Shaping a minibinder for an IS200-like transposase

How can a small helical protein satisfy a surface where aromatic rings, histidines and charges of both signs lie close together? Nonpolar groups favor burial, while polar groups need new partners when they give up water. This is the problem posed by our target, a transposase IS200-like domain-containing protein from Oscillospiraceae.

Target sequence: MTSEDLPRRKKIRLEGYDYSANGLYFVTICVTEKYQVLWENVGANSVRPLTANEILHPKLSVTGKLVKRKLTEISEHYPDVFVEMSCIMSDHVHIIIKIEKQPKNGRTLSTPTSETPTLSRVIKHFKEAVTKELGYSIWQKSFYDTIIKNRKQHAEIRQYIANNPAKYVKIAFDEQDMK

Starting binder, 94 residues: MTEEEAIEELKKAIKKVEERGKRAYERAKTVEEYVAAMGLLIDLFDMAKFLALKAILKGTVKYEIAKKLAKESIKRLKKIFKKALKKNKKLKKQ

In silico complex, binder last:
Amino acid sequence: MTSEDLPRRKKIRLEGYDYSANGLYFVTICVTEKYQVLWENVGANSVRPLTANEILHPKLSVTGKLVKRKLTEISEHYPDVFVEMSCIMSDHVHIIIKIEKQPKNGRTLSTPTSETPTLSRVIKHFKEAVTKELGYSIWQKSFYDTIIKNRKQHAEIRQYIANNPAKYVKIAFDEQDMK
Amino acid sequence: MTEEEAIEELKKAIKKVEERGKRAYERAKTVEEYVAAMGLLIDLFDMAKFLALKAILKGTVKYEIAKKLAKESIKRLKKIFKKALKKNKKLKKQ
């Protein structure tokens, strides 16, 4: 594991440290328990009885769709920052964020910005963009993050995000229907 | 922190996830409340996996131990989900 490993800054990259280095970051942002608002008809969004089938195939609420849109807008505001993958749960969001500073040449997008953002600044801006459109904050104060150190961790996290928790529920429900 | 201590912390965190799911099921009385409990339990399946994944990524708990703890927790949460689904179906027939 050599040239493809992420920079090793394990002690410096403990929870609570901001990072702006090139790399991949696994981030989880939580909504307060009171709100649980990112899926339609769950928690504060319950306006009619859900069917069991609707729970097996969760839909994003209006708020969940807003969150999804603001995730796609991150790279428009921060050209060196990309959302590689995301998973929107009812009360939290899992994200793989790539920070990739452009070299100084005439072909980079770095010309419009003077400074590379820290991970914390990117997440703060995202939370604020959602809050501004809603008129109130749904977020817990902090977020969880870890640097993705190598290809093995990256693949494990991608598999984790791609394995929709609704698949577990669907399998369990189908088993019960067969009995 | 020793690995044994980290395992105990992971078990504690997972137990809190399970108690949250159990409480939602036990408090439910209506069709709508059982559906809400089932929706919460889907989030809690993911949270149990996330807690184990976090411990693996930090290197505080060995991969196989953390995965086993998450798998066992998901089995217990699935039992609660099936109970909620059964109650929901029973109430709809009334």
């Amino acid at each position: 594991m050599t040239s493809e490993d992420l920079p090793r800054r394990k002690k410096i990259r403990l929870e609570g440290y901001d990072y702006s280095a090139n790399g991949l970051y696994f981030v989880t942002i939580c909504v307060t328990e009171k709100y649980q608002v990112l899926w339609e008809n769950v928690g504060a969004n319950s306006v009619r009885p859900l069917t069991a089938n609707e729970i097996l195939h969760p839909k994003l609420s209006v708020t969940g769709k807003l969150v999804k849109r603001k995730l796609t807008e991150i790279s428009e505001h921060y050209p060196d920052v990309f959302v590689e993958m995301s998973c929107i749960m009812s009360d939290h969001v899992h994200i793989i964020i790539k920070i990739e500073k452009q070299p100084k040449n005439g072909r980079t997008l770095s010309t419009p910005t003077s400074e590379t953002p820290t991970l914390s600044r990117v997440i703060k801006h995202f939370k604020e963009a959602v809050t501004k459109e809603l008129g109130y904050s749904i977020w817990q104060k902090s977020f969880y993050d870890t640097i993705i150190k190598n290809r093995k961790q990256h693949a494990e996290i991608r598999q984790y995000i791609a394995n929709n928790p609704a698949k577990y529920v669907k399998i369990a429900f189908d088993e019960q229907d067969m009995k | 922190m020793t690995e044994e201590e980290a395992i105990e912390e992971l078990k504690k965190a997972i137990k809190k996830v399970e108690e949250r799911g159990k409480r939602a099921y036990e408090r439910a009385k209506t069709v709508e409340e059982y559906v809400a409990a089932m929706g919460l339990l889907i989030d809690l399946f993911d949270m149990a996996k996330f807690l184990a994944l976090k411990a693996i990524l930090k290197g505080t708990v060995k991969y196989e131990i953390a995965k086993k703890l998450a798998k066992e927790s998901i089995k217990r949460l699935k039992k609660i989900f099936k109970k909620a689904l059964k109650k929901n179906k029973k109430l709809k027939k009334q």

All structures and binding effects here are inferred by computation, not observed in experiments. Each step makes one or more replacements in the binder and is compared with the parent sequence, meaning the best design so far.

1. How does I42→M alter the way the binder recognises the target? Predicted recognition worsens sharply. In the parent sequence, I42 on helix 2 rests against target W39, P165 and V169, whereas the variant cannot be placed reliably. Methionine is also nonpolar, so this patch may prefer isoleucine's compact, branched shape.

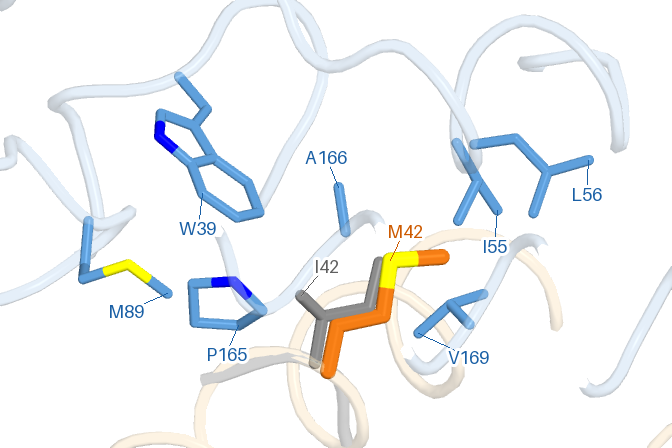
I42→M laid onto the parent's pose near target W39, P165 and V169, with the old side chain gray, the new one orange and target residues blue. Dashes in these pictures mark polar contacts in a single prediction; the text goes by what most predictions agree on, which may be fewer bonds.

2. Is the variant with F50→W, K58→N and K82→D predicted to be the better binder? No, it is predicted to be far worse. Binder F50 on helix 2 lies against target F26, T28, H94, Y144 and Y160, while neither lysine makes firm contact. The variant has no dependable pose. Tryptophan might crowd the site, but its effect is not isolated.

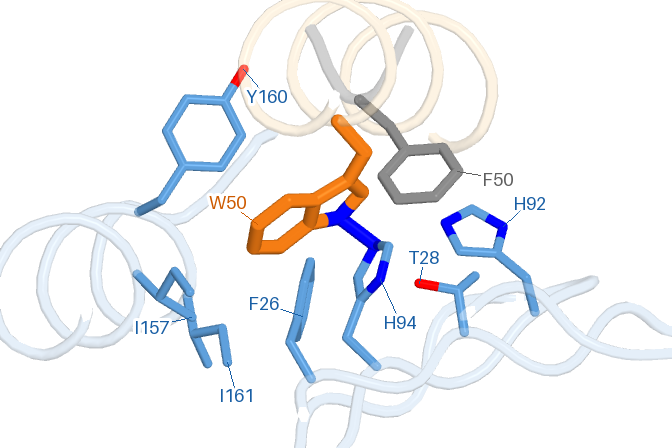
F50→W beside target F26, T28, H94 and Y160.

3. What do E32→N, D46→E and K92→R do to affinity? They lower predicted affinity greatly. Of these binder residues, only D46 on helix 2 is closely engaged, hydrogen bonding to target H92, H94 and Y160. Glutamate's extra carbon could misplace the acid group, though three changes and no trustworthy pose leave the cause open.

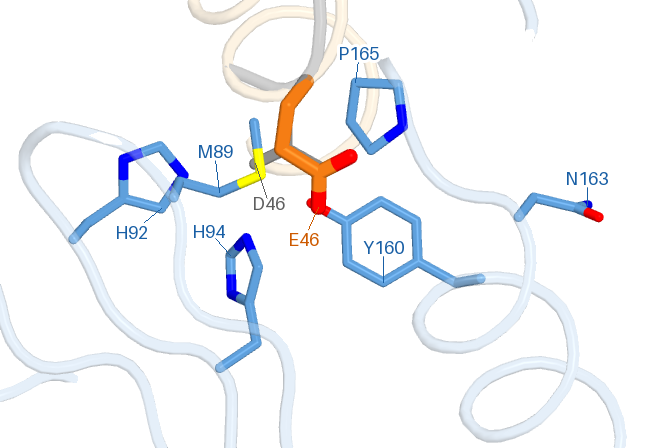
D46→E laid onto the parent's pose near target H92, H94 and Y160.

4. How is binding affected by G39→Q, D43→G and N88→Y? Very positively, in the prediction, and this becomes the parent sequence. On helix 2, Q39 reaches target W39, where glycine only grazed target I55. G43 gives up hydrogen bonds to target S90 but removes a negative charge beside target D91, plausibly easing repulsion. On helix 3, previously unengaged position 88 now meets target I55 and bonds to the target's L50 backbone. The pose also shifts, and no single replacement can take the credit.

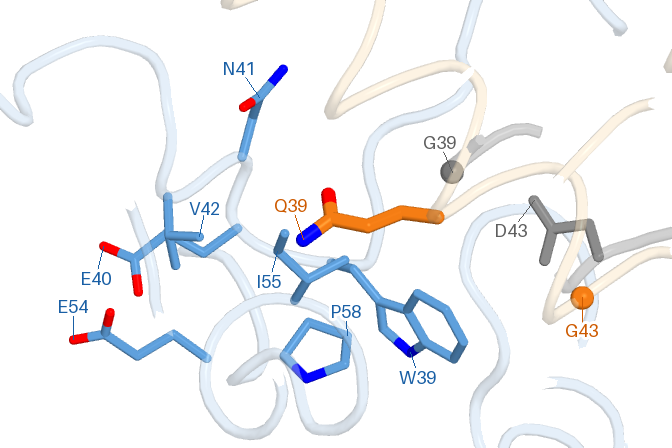
D43→G and G39→Q with target W39, E40, N41 and I55.

5. True or false: K49→L with F50→E strengthens binding? False; modelled binding is essentially unchanged, and the parent sequence stays. L49 on helix 2 loses a hydrogen bond to target Y168 but removes a like charge near target K167. Binder E50 loses contact with target Y144 and Y160 but bonds to target T28. Gains and losses may cancel in the shifted pose.

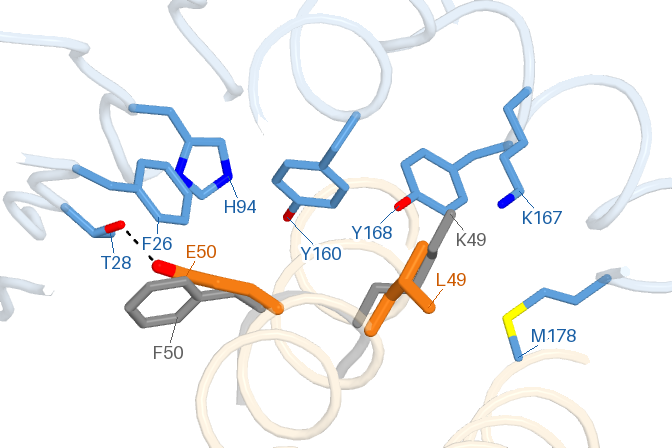
F50→E and K49→L among target T28, Y160, K167 and Y168.

6. If only improvements are worth keeping, does D46→M qualify? It doesn't; predicted binding is flat. Methionine loses aspartate's side-chain hydrogen bonds but fits against target C87, M89, H94, Y160 and P165, retaining the backbone bond to Y160. Nonpolar packing by a flexible chain apparently makes up for the lost bonds.

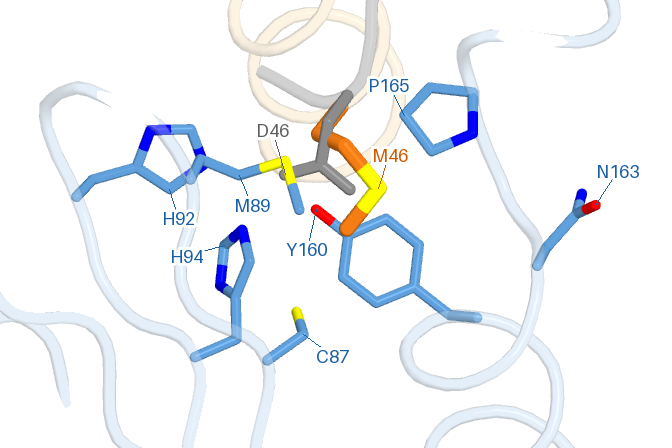
D46→M beside target C87, M89, H94 and Y160.

7. How do R20→Y, V35→M and L57→Y alter recognition? Computed recognition becomes much worse. Position 20 on helix 1 loses its salt bridge to target D91. On helix 2, position 35 moves from target G43 and L50 to Y144 and D145, and position 57 leaves target F26, Q153 and I157 for L50 and T51. The whole binder sits differently, so blame cannot be assigned to one replacement.

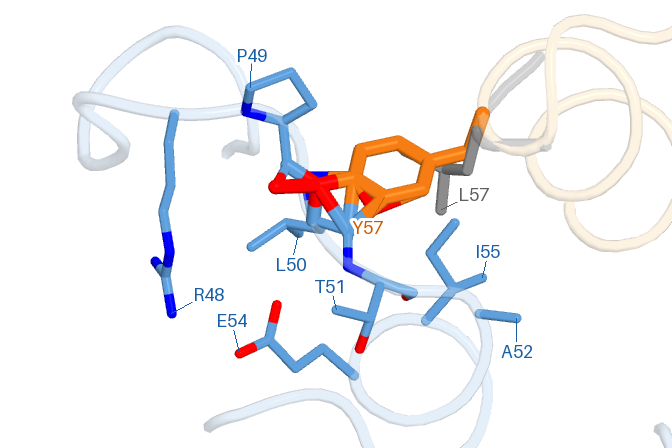
L57→Y near target L50 and T51, with the old binder laid onto the new pose.

8. Is the K86→N variant predicted to be the better binder? No, it is predicted to be comparable. K86 on helix 3 only brushes target Q176, and asparagine finds no lasting partner, so there is probably little here to lose.

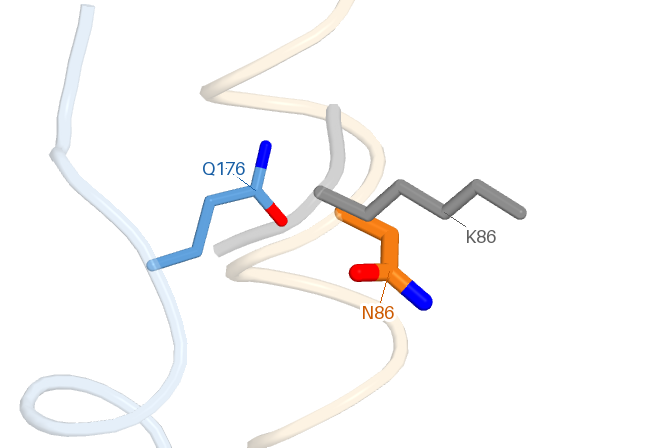
K86→N near target Q176.

9. What does F50→L do to affinity? It leaves predicted affinity about the same. Leucine retains contact with target F26, T28, H94 and Y160 but no longer reaches Y144. An aromatic ring seems dispensable here, despite its aromatic neighbours.

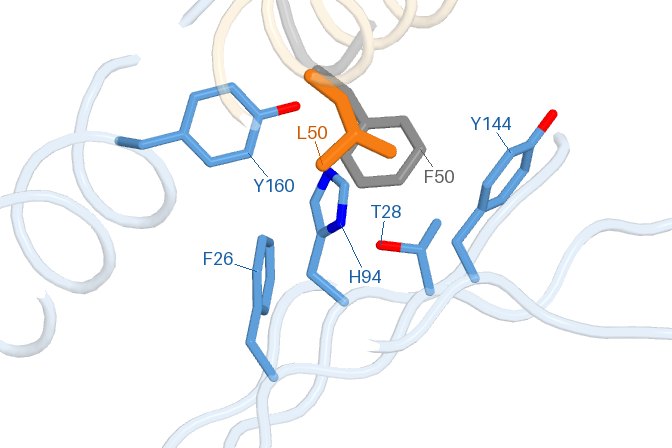
F50→L among target F26, T28, H94, Y144 and Y160.

10. How is binding affected by R23→H and D46→Q? Negatively, according to the prediction. Position 23 on helix 1 loses its salt bridge to target E33. Binder Q46 still meets target Y160 and P165, but lacks both aspartate's bonds to the target histidines and methionine's packing against target C87 and M89. Either replacement could account for the decline.

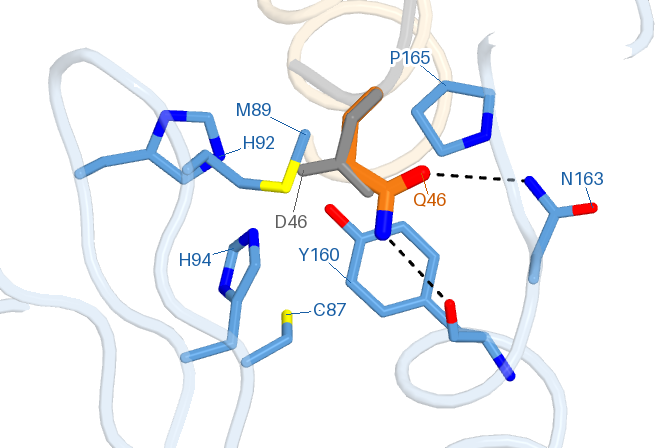
D46→Q with target H92, H94, Y160 and P165.

11. True or false: F50→A strengthens binding? False; computed binding hardly moves. Of phenylalanine's partners, alanine keeps only target Y160. New contacts elsewhere, including binder Q39 with target S90 and binder L40 with target D91, may compensate. A residue with many neighbours is not necessarily essential.

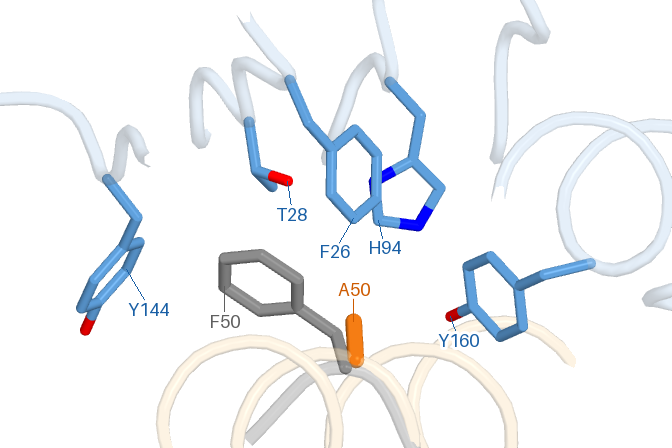
F50→A with target F26, H94, Y144 and Y160.

12. Does Y88→I qualify as an improvement? It does; predicted binding goes up, making this the parent sequence. Tyrosine's contacts with target L50 and I55 disappear, and isoleucine makes no steady ones, so local contacts do not explain the gain. The binder may settle differently: its R27 gains a salt bridge to target E33, and its Q39 a backbone hydrogen bond to target S90.

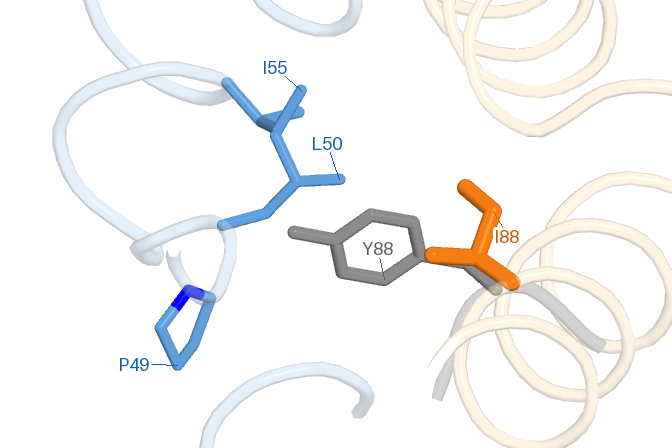
Y88→I near target P49, L50 and I55.

13. How do L40→I, L53→F and I74→V alter recognition? Predicted recognition is essentially unchanged, so none is kept. On helix 2, position 53 extends its reach from target Y160 to include F26, E156 and I157, while position 40 trades target Q36 and D91 for V37. V74 on helix 3 skims target I171. The broader contact brings no net benefit in this combination.

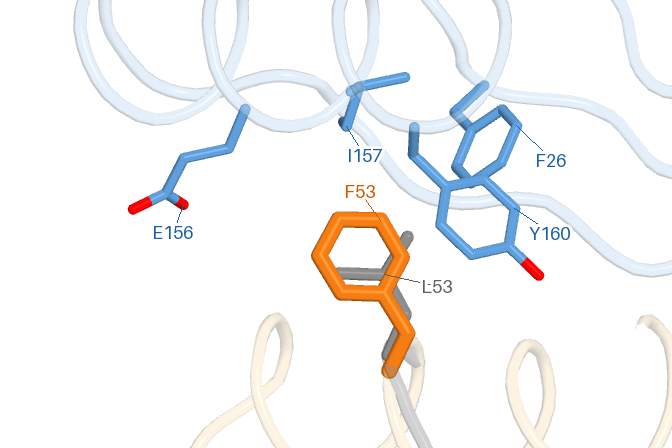
L53→F beside target F26, E156, I157 and Y160.

14. Is the D46→I variant predicted to be the better binder? No, it is predicted to be far worse. Aspartate bonds to target H92, H94 and Y160, whereas isoleucine yields no credible pose. Since methionine is tolerated in an earlier parent sequence, lost charge alone is an unlikely explanation. Branching next to the backbone may fit this site poorly.

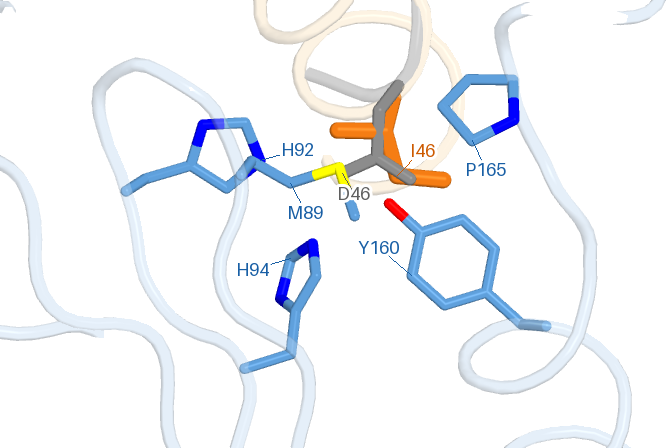
D46→I laid onto the parent's pose near target M89, H92, H94 and Y160.

15. What do K49→D and K58→D do to affinity? They raise predicted affinity, and both enter the parent sequence. Binder K49 holds a positive charge near target K167; D49 turns that into a salt bridge and hydrogen bonds to target Y168. Farther along helix 2, previously unengaged position 58 now touches target I12 and bonds to target T146. Both look helpful, but their contributions are not separated.

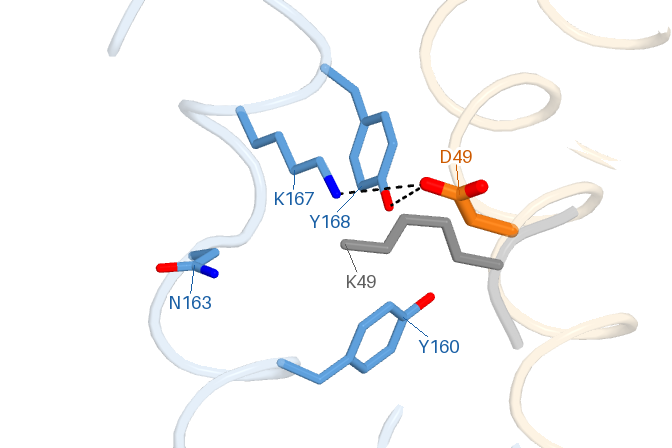
K49→D beside target K167 and Y168.

16. How is binding affected by V31→L? It isn't, really, in the prediction. Binder V31 has no stable target contact, and the longer leucine only just reaches target G43, probably burying too little surface to matter.

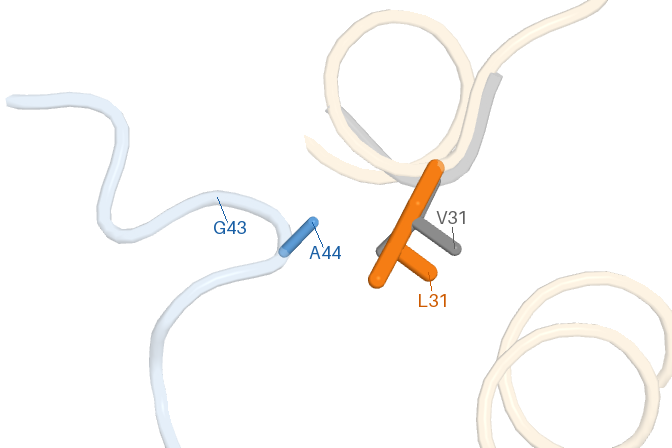
V31→L near target G43 and A44.

17. True or false: L53→H strengthens binding? False; expected binding stays about level. Histidine leans on target Y160 as leucine does, which suggests that this position accepts a polar ring as well as a nonpolar side chain.

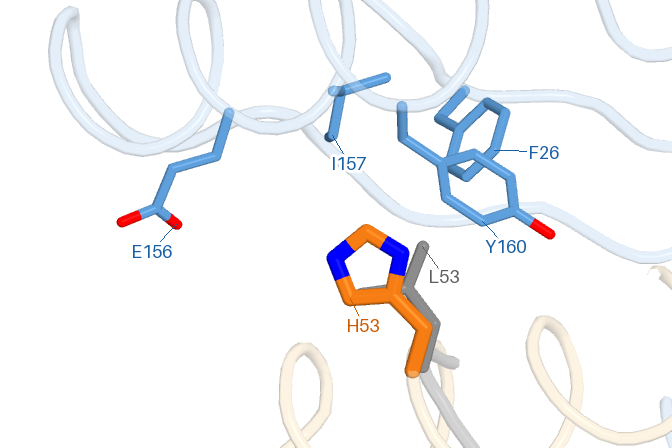
L53→H with target F26, E156, I157 and Y160.

The best design overall comes from step 15 and is predicted to bind far better than the start. It carries G39→Q, D43→G, K49→D, K58→D and N88→I.

Final binder: MTEEEAIEELKKAIKKVEERGKRAYERAKTVEEYVAAMQLLIGLFDMADFLALKAILDGTVKYEIAKKLAKESIKRLKKIFKKALKKIKKLKKQ

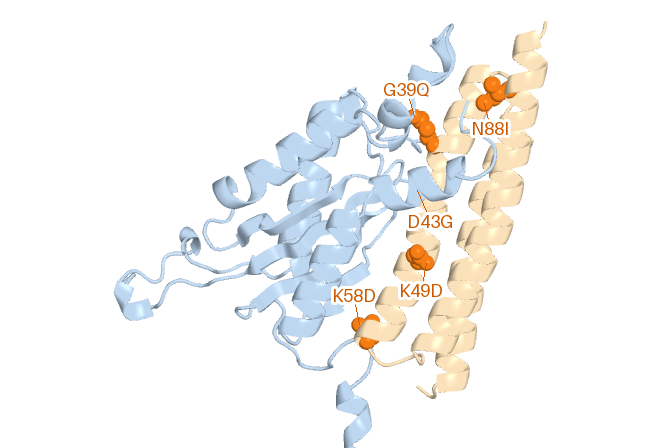
The final complex, with the target pale blue, the binder pale orange and side chains that differ from the start as orange spheres.

What does this target want from a binder? The predictions favor an interface carried by helix 2, with particular care over shape at two positions. They favor isoleucine at 42, against target W39 and V169, and aspartate at 46, facing target H92, H94 and Y160, although methionine is comparable at 46. Binder positions 50 and 53 are more forgiving: leucine or alanine serves at 50, and histidine at 53.

Around this core, the predictions favor matched charges, with helix 1 arginines at 20, 23 and 27 near target E33 and D91, aspartate at 49 opposite target K167, and no acid at 43. The favored design also places Q39 on target W39, L57 on target F26 and I157, and D58 by target T146. These preferences rest on contacts and grouped replacements, so they are less certain. At binder position 88, isoleucine is directly favored over tyrosine.

The predictions argue most clearly against methionine at 42 and isoleucine at 46. Glutamate or glutamine at 46 and tryptophan at 50 also deserve caution, though each appears only alongside other replacements.